# Mutating a minibinder against an N-acetyltransferase domain-containing protein

The starting design is a 69-residue minibinder that lays two helices against an N-acetyltransferase domain-containing protein from Enterobacteriaceae.

Target sequence: MDDLTIEILTDDADYDLQRFDCGEEALNLFLTTHLVRQHRNKILRAYILCRNTPERQVLGYYTLCGSCFERAALPSKSKQKKIPYKNIPSVTLGRLAIDRSLQGQGWGATLVAHAMNVVWSASLAVGIHGLFVEALNEKAHTFYKSLGFIPLVGENENALFFPTKSIELLFTQSD

Starting binder: IRASRPVPRELVEFLRQMGQRAQRWLRRGREKKARELIALLRALGKVAGFSVDEASDDELVRFFARLGQ

Computed backbone of the complex, before any changes:
Amino acid sequence: MDDLTIEILTDDADYDLQRFDCGEEALNLFLTTHLVRQHRNKILRAYILCRNTPERQVLGYYTLCGSCFERAALPSKSKQKKIPYKNIPSVTLGRLAIDRSLQGQGWGATLVAHAMNVVWSASLAVGIHGLFVEALNEKAHTFYKSLGFIPLVGENENALFFPTKSIELLFTQSD
Amino acid sequence: IRASRPVPRELVEFLRQMGQRAQRWLRRGREKKARELIALLRALGKVAGFSVDEASDDELVRFFARLGQ
Repeated sequence: MDDLTIEILTDDADYDLQRFDCGEEALNLFLTTHLVRQHRNKILRAYILCRNTPERQVLGYYTLCGSCFERAALPSKSKQKKIPYKNIPSVTLGRLAIDRSLQGQGWGATLVAHAMNVVWSASLAVGIHGLFVEALNEKAHTFYKSLGFIPLVGENENALFFPTKSIELLFTQSD
Repeated sequence: IRASRPVPRELVEFLRQMGQRAQRWLRRGREKKARELIALLRALGKVAGFSVDEASDDELVRFFARLGQ
């Protein structure tokens, strides 16, 4: 796996989407039927892990979009008190998928780190309190929690959050 | 500290940079920031496949700051 790249989806590129299999049919289908159009329409921004070859075989992807979530979903009252708004400005990690051939090799964590860097850059220009994700299943929930995402409370028990203050620790050069 | 499997070069570089930053913060007396970064480094290192559970914070920082040398 020594010739892989992570890039924002390039509108002119011919990506090989058809062989992708992450083991979750909804995520496979999203890649082949919706992702490119939604990226072009600015509904989300798609980022592609692919082989650095003329075929550009897709082996992973994630999406980001602007969003918000309710302050009441934060798990502690002290964290809620720090936010003067009912709805917290955020970025949603909408989907993240890794081809079966690369699973268990750290590429999921690599894509999350890449997404955090994108969010950090965006947060320099607009207010973003953190990265929001909804885990599809318990395996995904465990994965995000193990990376330091904070489980949220309330109506969506599958949701987790990674604060921009924590992202800042990862990417700031000063101090 | 050992990796149980190959780790992507991009993640190796990221972990090394985190370790180097934590080391610099510790040297400059910024211990609270350093410990917060070290906690994130430990979590990410574990997911990447490194045997980090028994390492002290100092051992972890030294190991990752030199990663890939």

The binder's Arg5, Pro8, Glu10 and Leu11 cover target residues Gly104 to Trp107. Further along helix 1, Phe14, Met18 and Arg21 gather around target Leu170, while Trp25 and the loop residue Arg30 reach the target's terminal Asp175. Helix 2 sets Leu37 and Leu40 against target Leu169, and Leu44 and Val47 against target Leu147.

All structures and binding outcomes here are computed, and none has been tested by experiment. Each mutant of the binder is compared with its parent, the best design so far.

## p.Arg9Ser

What happens when serine replaces an arginine early in helix 1?

Prediction: p.Arg9Ser is predicted to weaken binding, so the parent stays. Arg9 has no stable contact with the target, yet the mutant cannot be placed reliably. The contacts do not explain this result.

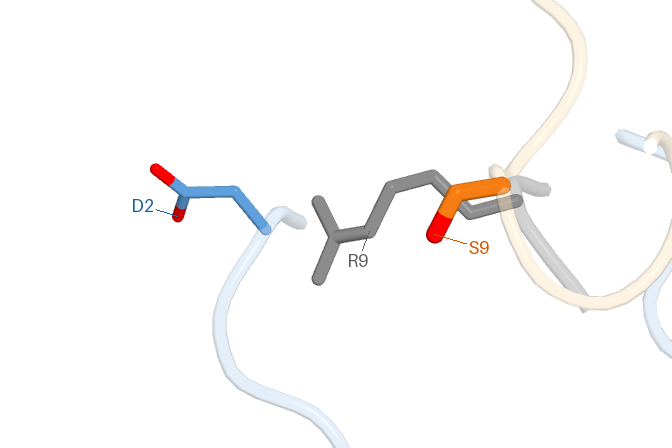
The p.Arg9Ser mutant is overlaid on the parent's pose near target Asp2, with the old side chain gray, the new one orange and the target blue. In every panel, a dashed line is a polar contact in that particular model; the text follows the consensus of the predictions, so the two can differ.

## p.Leu11His

How does histidine fare in place of Leu11 in helix 1?

Prediction: p.Leu11His is predicted to weaken binding greatly and is dropped. Leucine rests on target Gly106, whereas the mutant has no dependable pose. Glycine leaves the target's backbone exposed, and a rigid, polar ring may fit poorly against it.

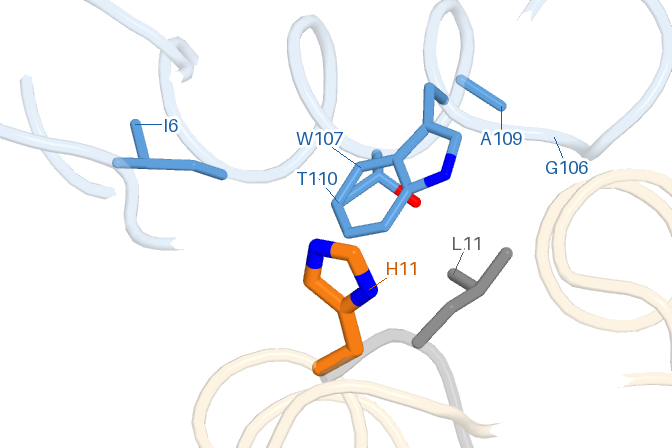
The p.Leu11His site is shown with target Ile6, Gly106, Trp107, Ala109 and Thr110.

## p.Pro8Ile

What follows if the loop proline before helix 1 becomes isoleucine?

Prediction: Weaker binding is expected from p.Pro8Ile, and proline is kept. Pro8 nestles against target Gln105, Gly106 and Trp107; with isoleucine, the binder's placement is uncertain. Hydrophobicity alone seems insufficient, perhaps because proline's ring also shapes the loop.

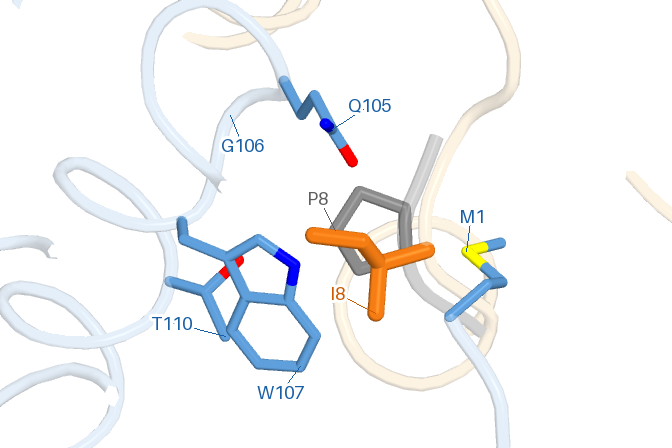
The p.Pro8Ile site appears with target Met1, Gln105, Gly106, Trp107 and Thr110.

## p.Ala43Met

What does a longer side chain do at position 43 of helix 2?

Prediction: p.Ala43Met is predicted to strengthen binding, and this mutant becomes the parent. Alanine grazes target Ser146 and Leu147, and methionine extends that light contact to target Gly148. Meanwhile, Arg5 loses its packing against target Gly104, as does Val47 against target Phe143. These changes do not clearly account for the gain.

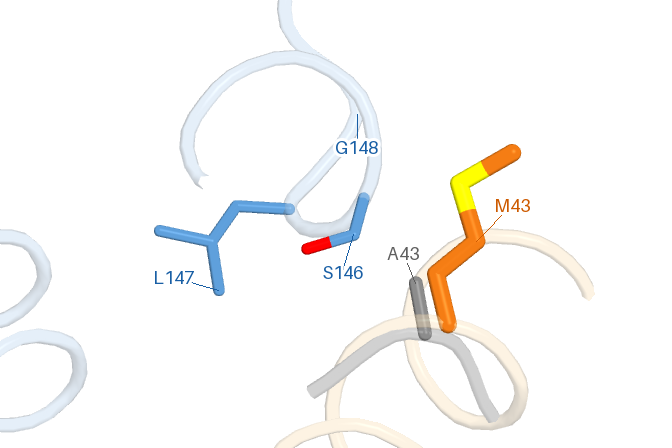
Target Ser146, Leu147 and Gly148 are drawn around p.Ala43Met.

## p.Ser51Asp

Does a negative charge in the loop after helix 2 matter?

Prediction: p.Ser51Asp leaves predicted binding about the same and is not adopted. Neither serine nor aspartate holds a contact with the target, which probably explains the indifference.

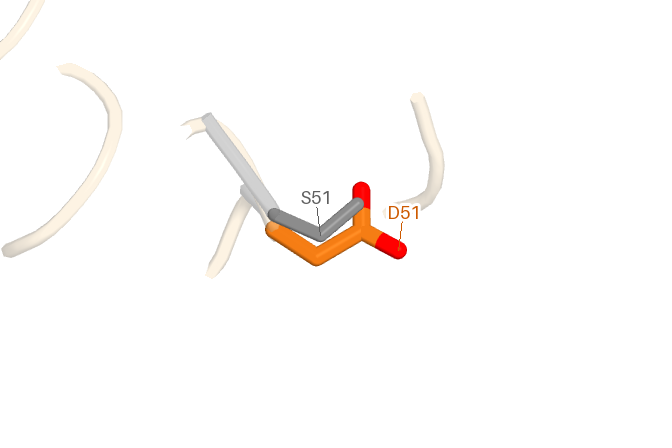
The p.Ser51Asp site has no target residue near enough to draw.

## p.Trp25Val

How does valine compare with tryptophan late in helix 1?

Prediction: p.Trp25Val is predicted to weaken binding, leaving the parent in place. Tryptophan lies against target Leu169 and Thr172, which valine seems too short to reach. Elsewhere, Arg24 gains a hydrogen bond to target Gln173, but Glu10 stops packing against target Trp107.

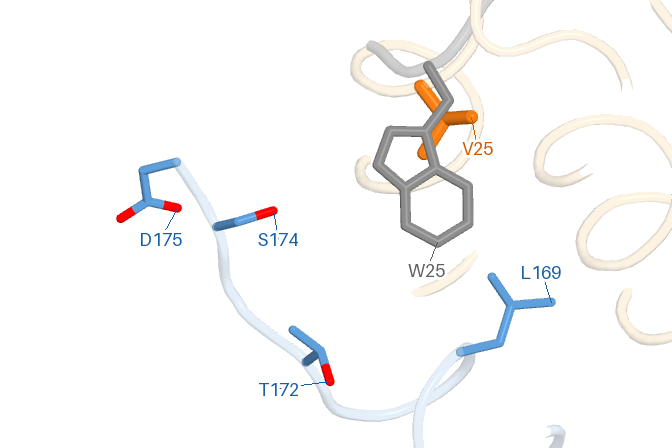
The p.Trp25Val site is shown with target Leu169, Thr172, Ser174 and Asp175.

## p.Glu36His

What is the effect of exchanging a helix 2 glutamate for histidine?

Prediction: Much weaker binding is predicted for p.Glu36His, and it is discarded. Glu36 only brushes target Leu169, yet the mutant has no convincing pose. So light a contact cannot explain the drop, though losing the negative charge may contribute.

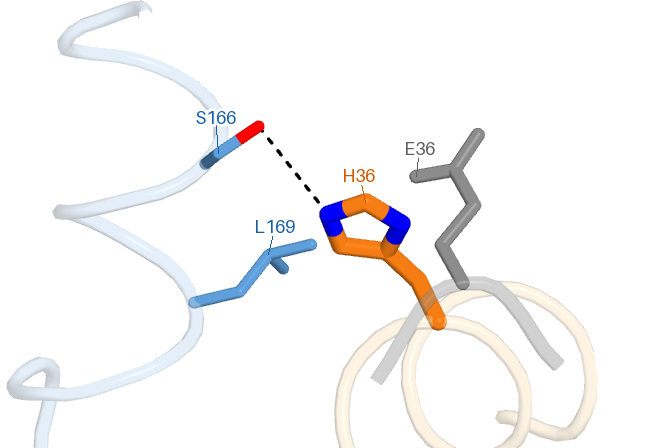
Target Ser166 and Leu169 are drawn beside p.Glu36His.

## p.Leu40Trp

What happens when Leu40 in helix 2 grows into tryptophan?

Prediction: p.Leu40Trp is expected to weaken binding, so leucine stays. Tryptophan keeps leucine's contacts with target Phe162 and Leu170 and adds a hydrogen bond to the backbone of target Leu147. The binder's Arg5, Glu36 and Met43 also gain packing, while Trp25 loses its hold on target Thr172. The added contacts would suggest a benefit, but the bulky ring may strain the fit.

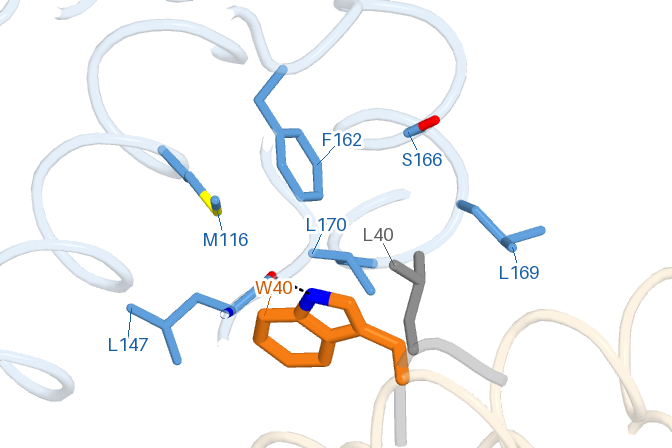
The p.Leu40Trp site appears with target Met116, Leu147, Phe162, Ser166, Leu169 and Leu170.

## p.Pro8Ser

How does a small, polar residue serve at loop position 8?

Prediction: p.Pro8Ser is predicted to weaken binding sharply and is set aside. Proline's fit against target Gln105, Gly106 and Trp107 gives way to an uncertain pose. Serine offers neither proline's rigidity nor its nonpolar surface, which may be why it costs more than isoleucine.

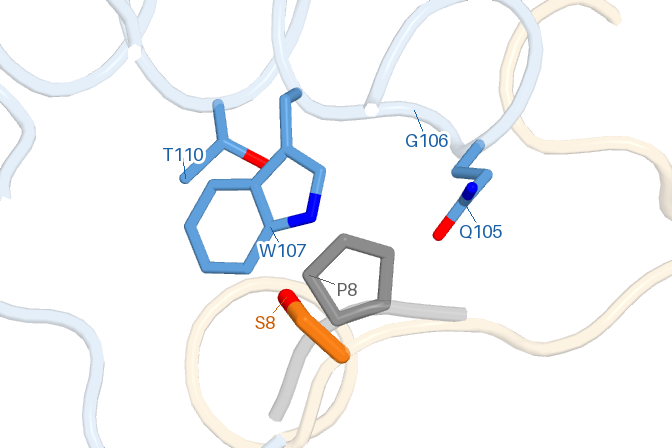
The p.Pro8Ser mutant is overlaid on the parent's pose beside target Gln105, Gly106, Trp107 and Thr110.

## p.Trp25Phe

What does a smaller aromatic side chain do at position 25?

Prediction: Stronger binding is predicted for p.Trp25Phe, which joins Met43 in the parent. Phenylalanine keeps the contact with target Leu169 and gives up target Thr172. The binder's Arg21 now lies against target Leu170 and Phe171 and hydrogen-bonds to the latter's backbone. The ring plausibly retains the reach that valine lacks while leaving Arg21 room to settle.

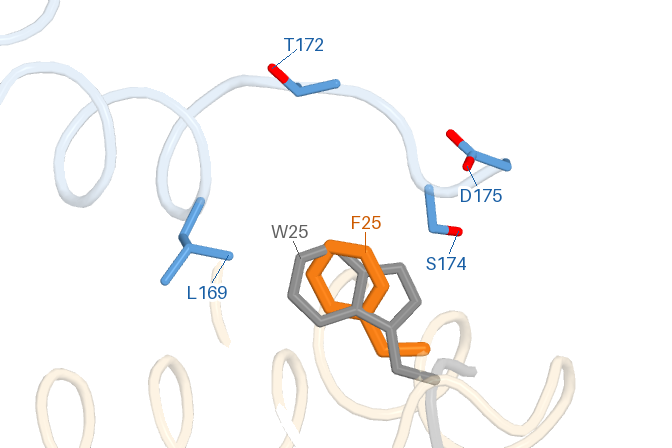
Target Leu169, Thr172, Ser174 and Asp175 are drawn around p.Trp25Phe.

## p.Met43Ala

With Phe25 present, what comes of returning position 43 to alanine?

Prediction: p.Met43Ala is predicted to weaken binding, so methionine is retained. In this parent, Met43 rests against target Gly148, whereas alanine only skims target Ser146 and Leu147. Methionine's length appears useful for reaching that loop glycine.

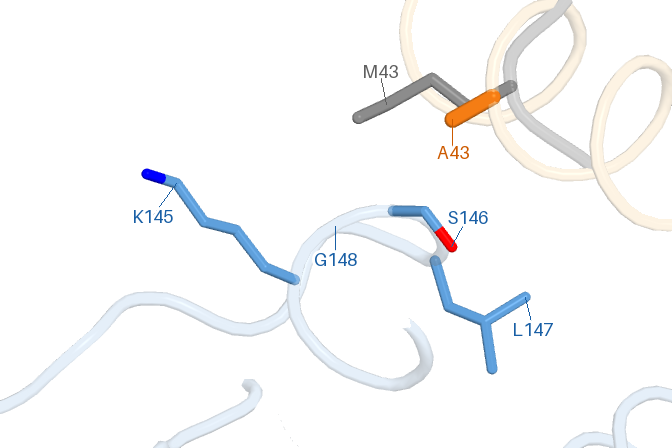
The p.Met43Ala site is shown with target Lys145, Ser146, Leu147 and Gly148.

## p.Arg21Gly

What if position 21 of helix 1 has no side chain?

Prediction: p.Arg21Gly is predicted to weaken binding greatly and is not kept. Arginine hydrogen-bonds to the backbone of target Leu170, Phe171 and Thr172 and lies against the first two. Glycine merely grazes target Gln173, and Met43 also loses its packing against target Gly148. Arginine probably suits the carbonyls exposed where the target helix ends, and glycine may also loosen the binder's own helix.

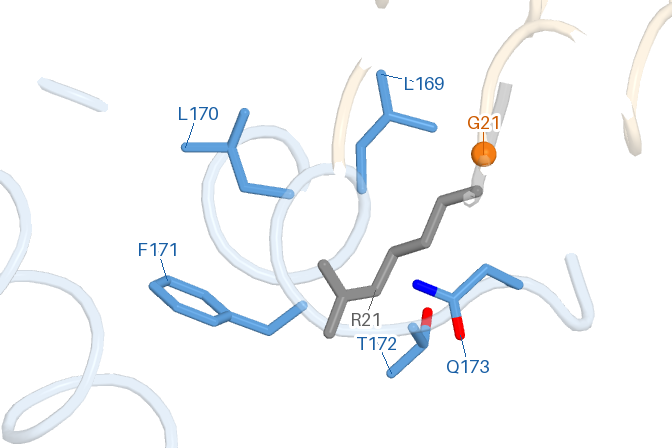
The p.Arg21Gly site appears with target Leu169, Leu170, Phe171, Thr172 and Gln173.

## p.Leu44Trp

How does tryptophan fare in place of Leu44 in helix 2?

Prediction: p.Leu44Trp is predicted to strengthen binding greatly and is carried forward. The parent's leucine scarcely reaches target Ala109 and Leu147. Tryptophan presses against both, adds target Val112, Ala113 and Met116, and hydrogen-bonds to the backbone of target Leu147. Leu11 also gains contact with target Ala109. The indole seems to occupy an underfilled hydrophobic pocket, with its NH supplying a polar anchor.

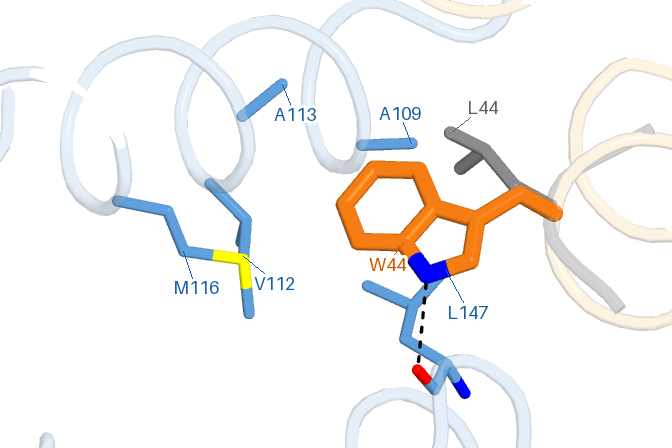
Target Ala109, Val112, Ala113, Met116 and Leu147 are drawn around p.Leu44Trp.

## p.Leu11Ser

What does a small hydroxyl side chain do at position 11?

Prediction: Binding is expected to weaken with p.Leu11Ser, so the parent stands. Serine trades leucine's packing against target Gly106 and Ala109 for a hydrogen bond to target Thr110. The binder's Arg5, Pro8 and Arg28 lose packing against target Gly104, Gly106 and Asp175, respectively. As with histidine, a polar group appears a poor substitute for nonpolar contact.

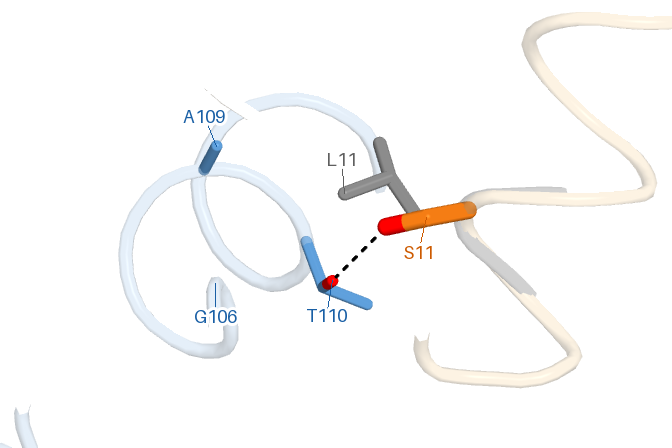
The p.Leu11Ser site is shown with target Gly106, Ala109 and Thr110.

## p.Arg28Asn

How does asparagine compare with arginine near the end of helix 1?

Prediction: Predicted binding is essentially unchanged by p.Arg28Asn, and arginine stays. Arg28 lies against target Asp175 and hydrogen-bonds to its backbone, while asparagine hardly reaches it. Chain ends are often mobile, so this contact may be worth little.

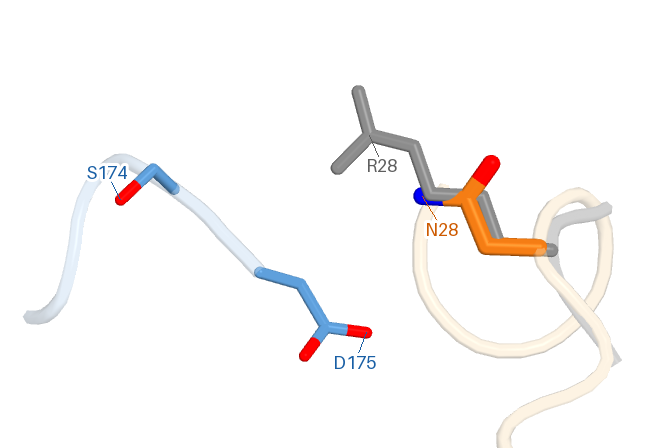
Target Ser174 and Asp175 are drawn beside p.Arg28Asn.

## p.Met43Ala beside Trp44

What does alanine at position 43 do now that its neighbor is tryptophan?

Prediction: This time p.Met43Ala makes little difference to predicted binding, and the parent keeps methionine. Packing against target Gly148 again disappears, leaving a faint touch on target Ser146. Trp44 may now anchor helix 2 well enough that Met43 matters less.

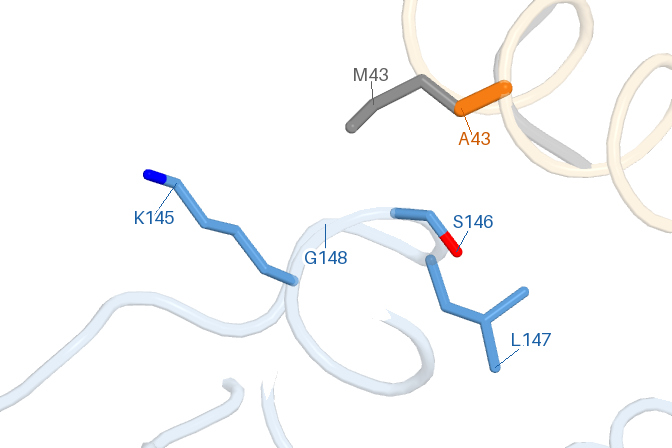
The p.Met43Ala site appears with target Lys145, Ser146, Leu147 and Gly148.

## p.Arg9Pro

What happens when proline occupies position 9?

Prediction: p.Arg9Pro is predicted to leave binding much as it is and is not taken up. Arginine has no lasting target contact, and proline just brushes target Trp107. Proline is often tolerated in a helix's first turn, though the contacts do not reveal why serine fares worse in the starting design.

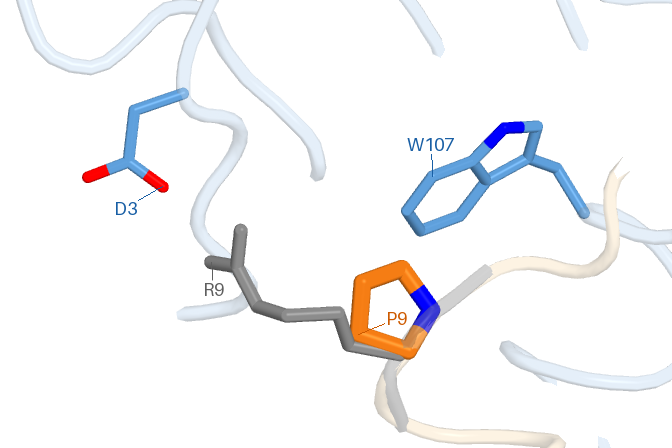
The p.Arg9Pro site is shown with target Asp3 and Trp107.

## p.Glu36Asp

What is the effect of a shorter acidic side chain at position 36?

Prediction: No clear change in binding is predicted for p.Glu36Asp, so glutamate remains. Glu36 now rests against target Leu169, which aspartate only skims. Together with the histidine mutant, this suggests that charge matters more than reach, although the two have different parents.

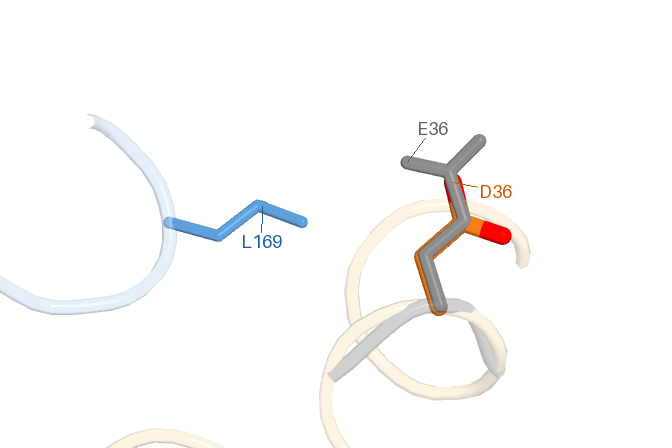
Target Leu169 is drawn beside p.Glu36Asp.

## The final design: p.Trp25Phe/p.Ala43Met/p.Leu44Trp

The best design carries p.Trp25Phe/p.Ala43Met/p.Leu44Trp. It is predicted to bind far more strongly than the starting design, through a confidently modelled interface.

Final binder: IRASRPVPRELVEFLRQMGQRAQRFLRRGREKKARELIALLRMWGKVAGFSVDEASDDELVRFFARLGQ

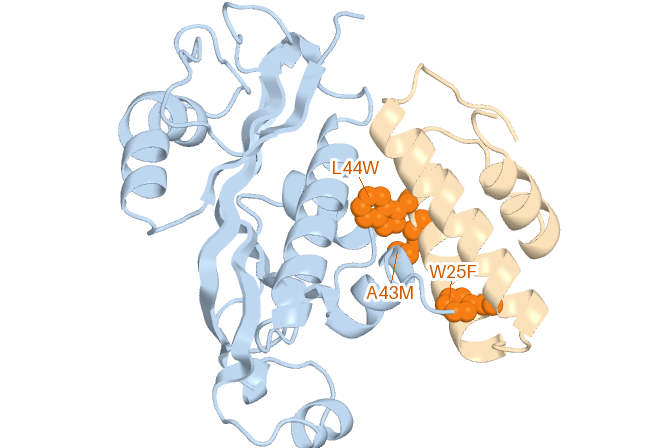
The final complex shows the target in pale blue and the binder in pale orange, with side chains that differ from the start as orange spheres.

## What this target wants from a binder

The predictions favor two main anchors. One is tryptophan at binder position 44, filling the hydrophobic space between target Leu147 and the target helix bearing Ala109 to Met116. The other is arginine at 21, donating hydrogen bonds to the target backbone from Leu170 to Thr172.

Around these, they favor proline at 8 and leucine at 11 near target Gly106, phenylalanine at 25 against target Leu169, leucine at 40 against target Phe162, and an acidic residue at 36. Methionine at 43 helps alongside Leu44 but appears dispensable beside Trp44. Positions 28 and 51 tolerate the substitutions tried.

The predictions argue against replacing Pro8, stripping the side chain from Arg21, or introducing polar residues at 11, serine at 9, valine at 25 or histidine at 36. Bulk seems to pay only where the target has room: the same leucine-to-tryptophan mutation is predicted to strengthen binding greatly at position 44 and to weaken it at 40.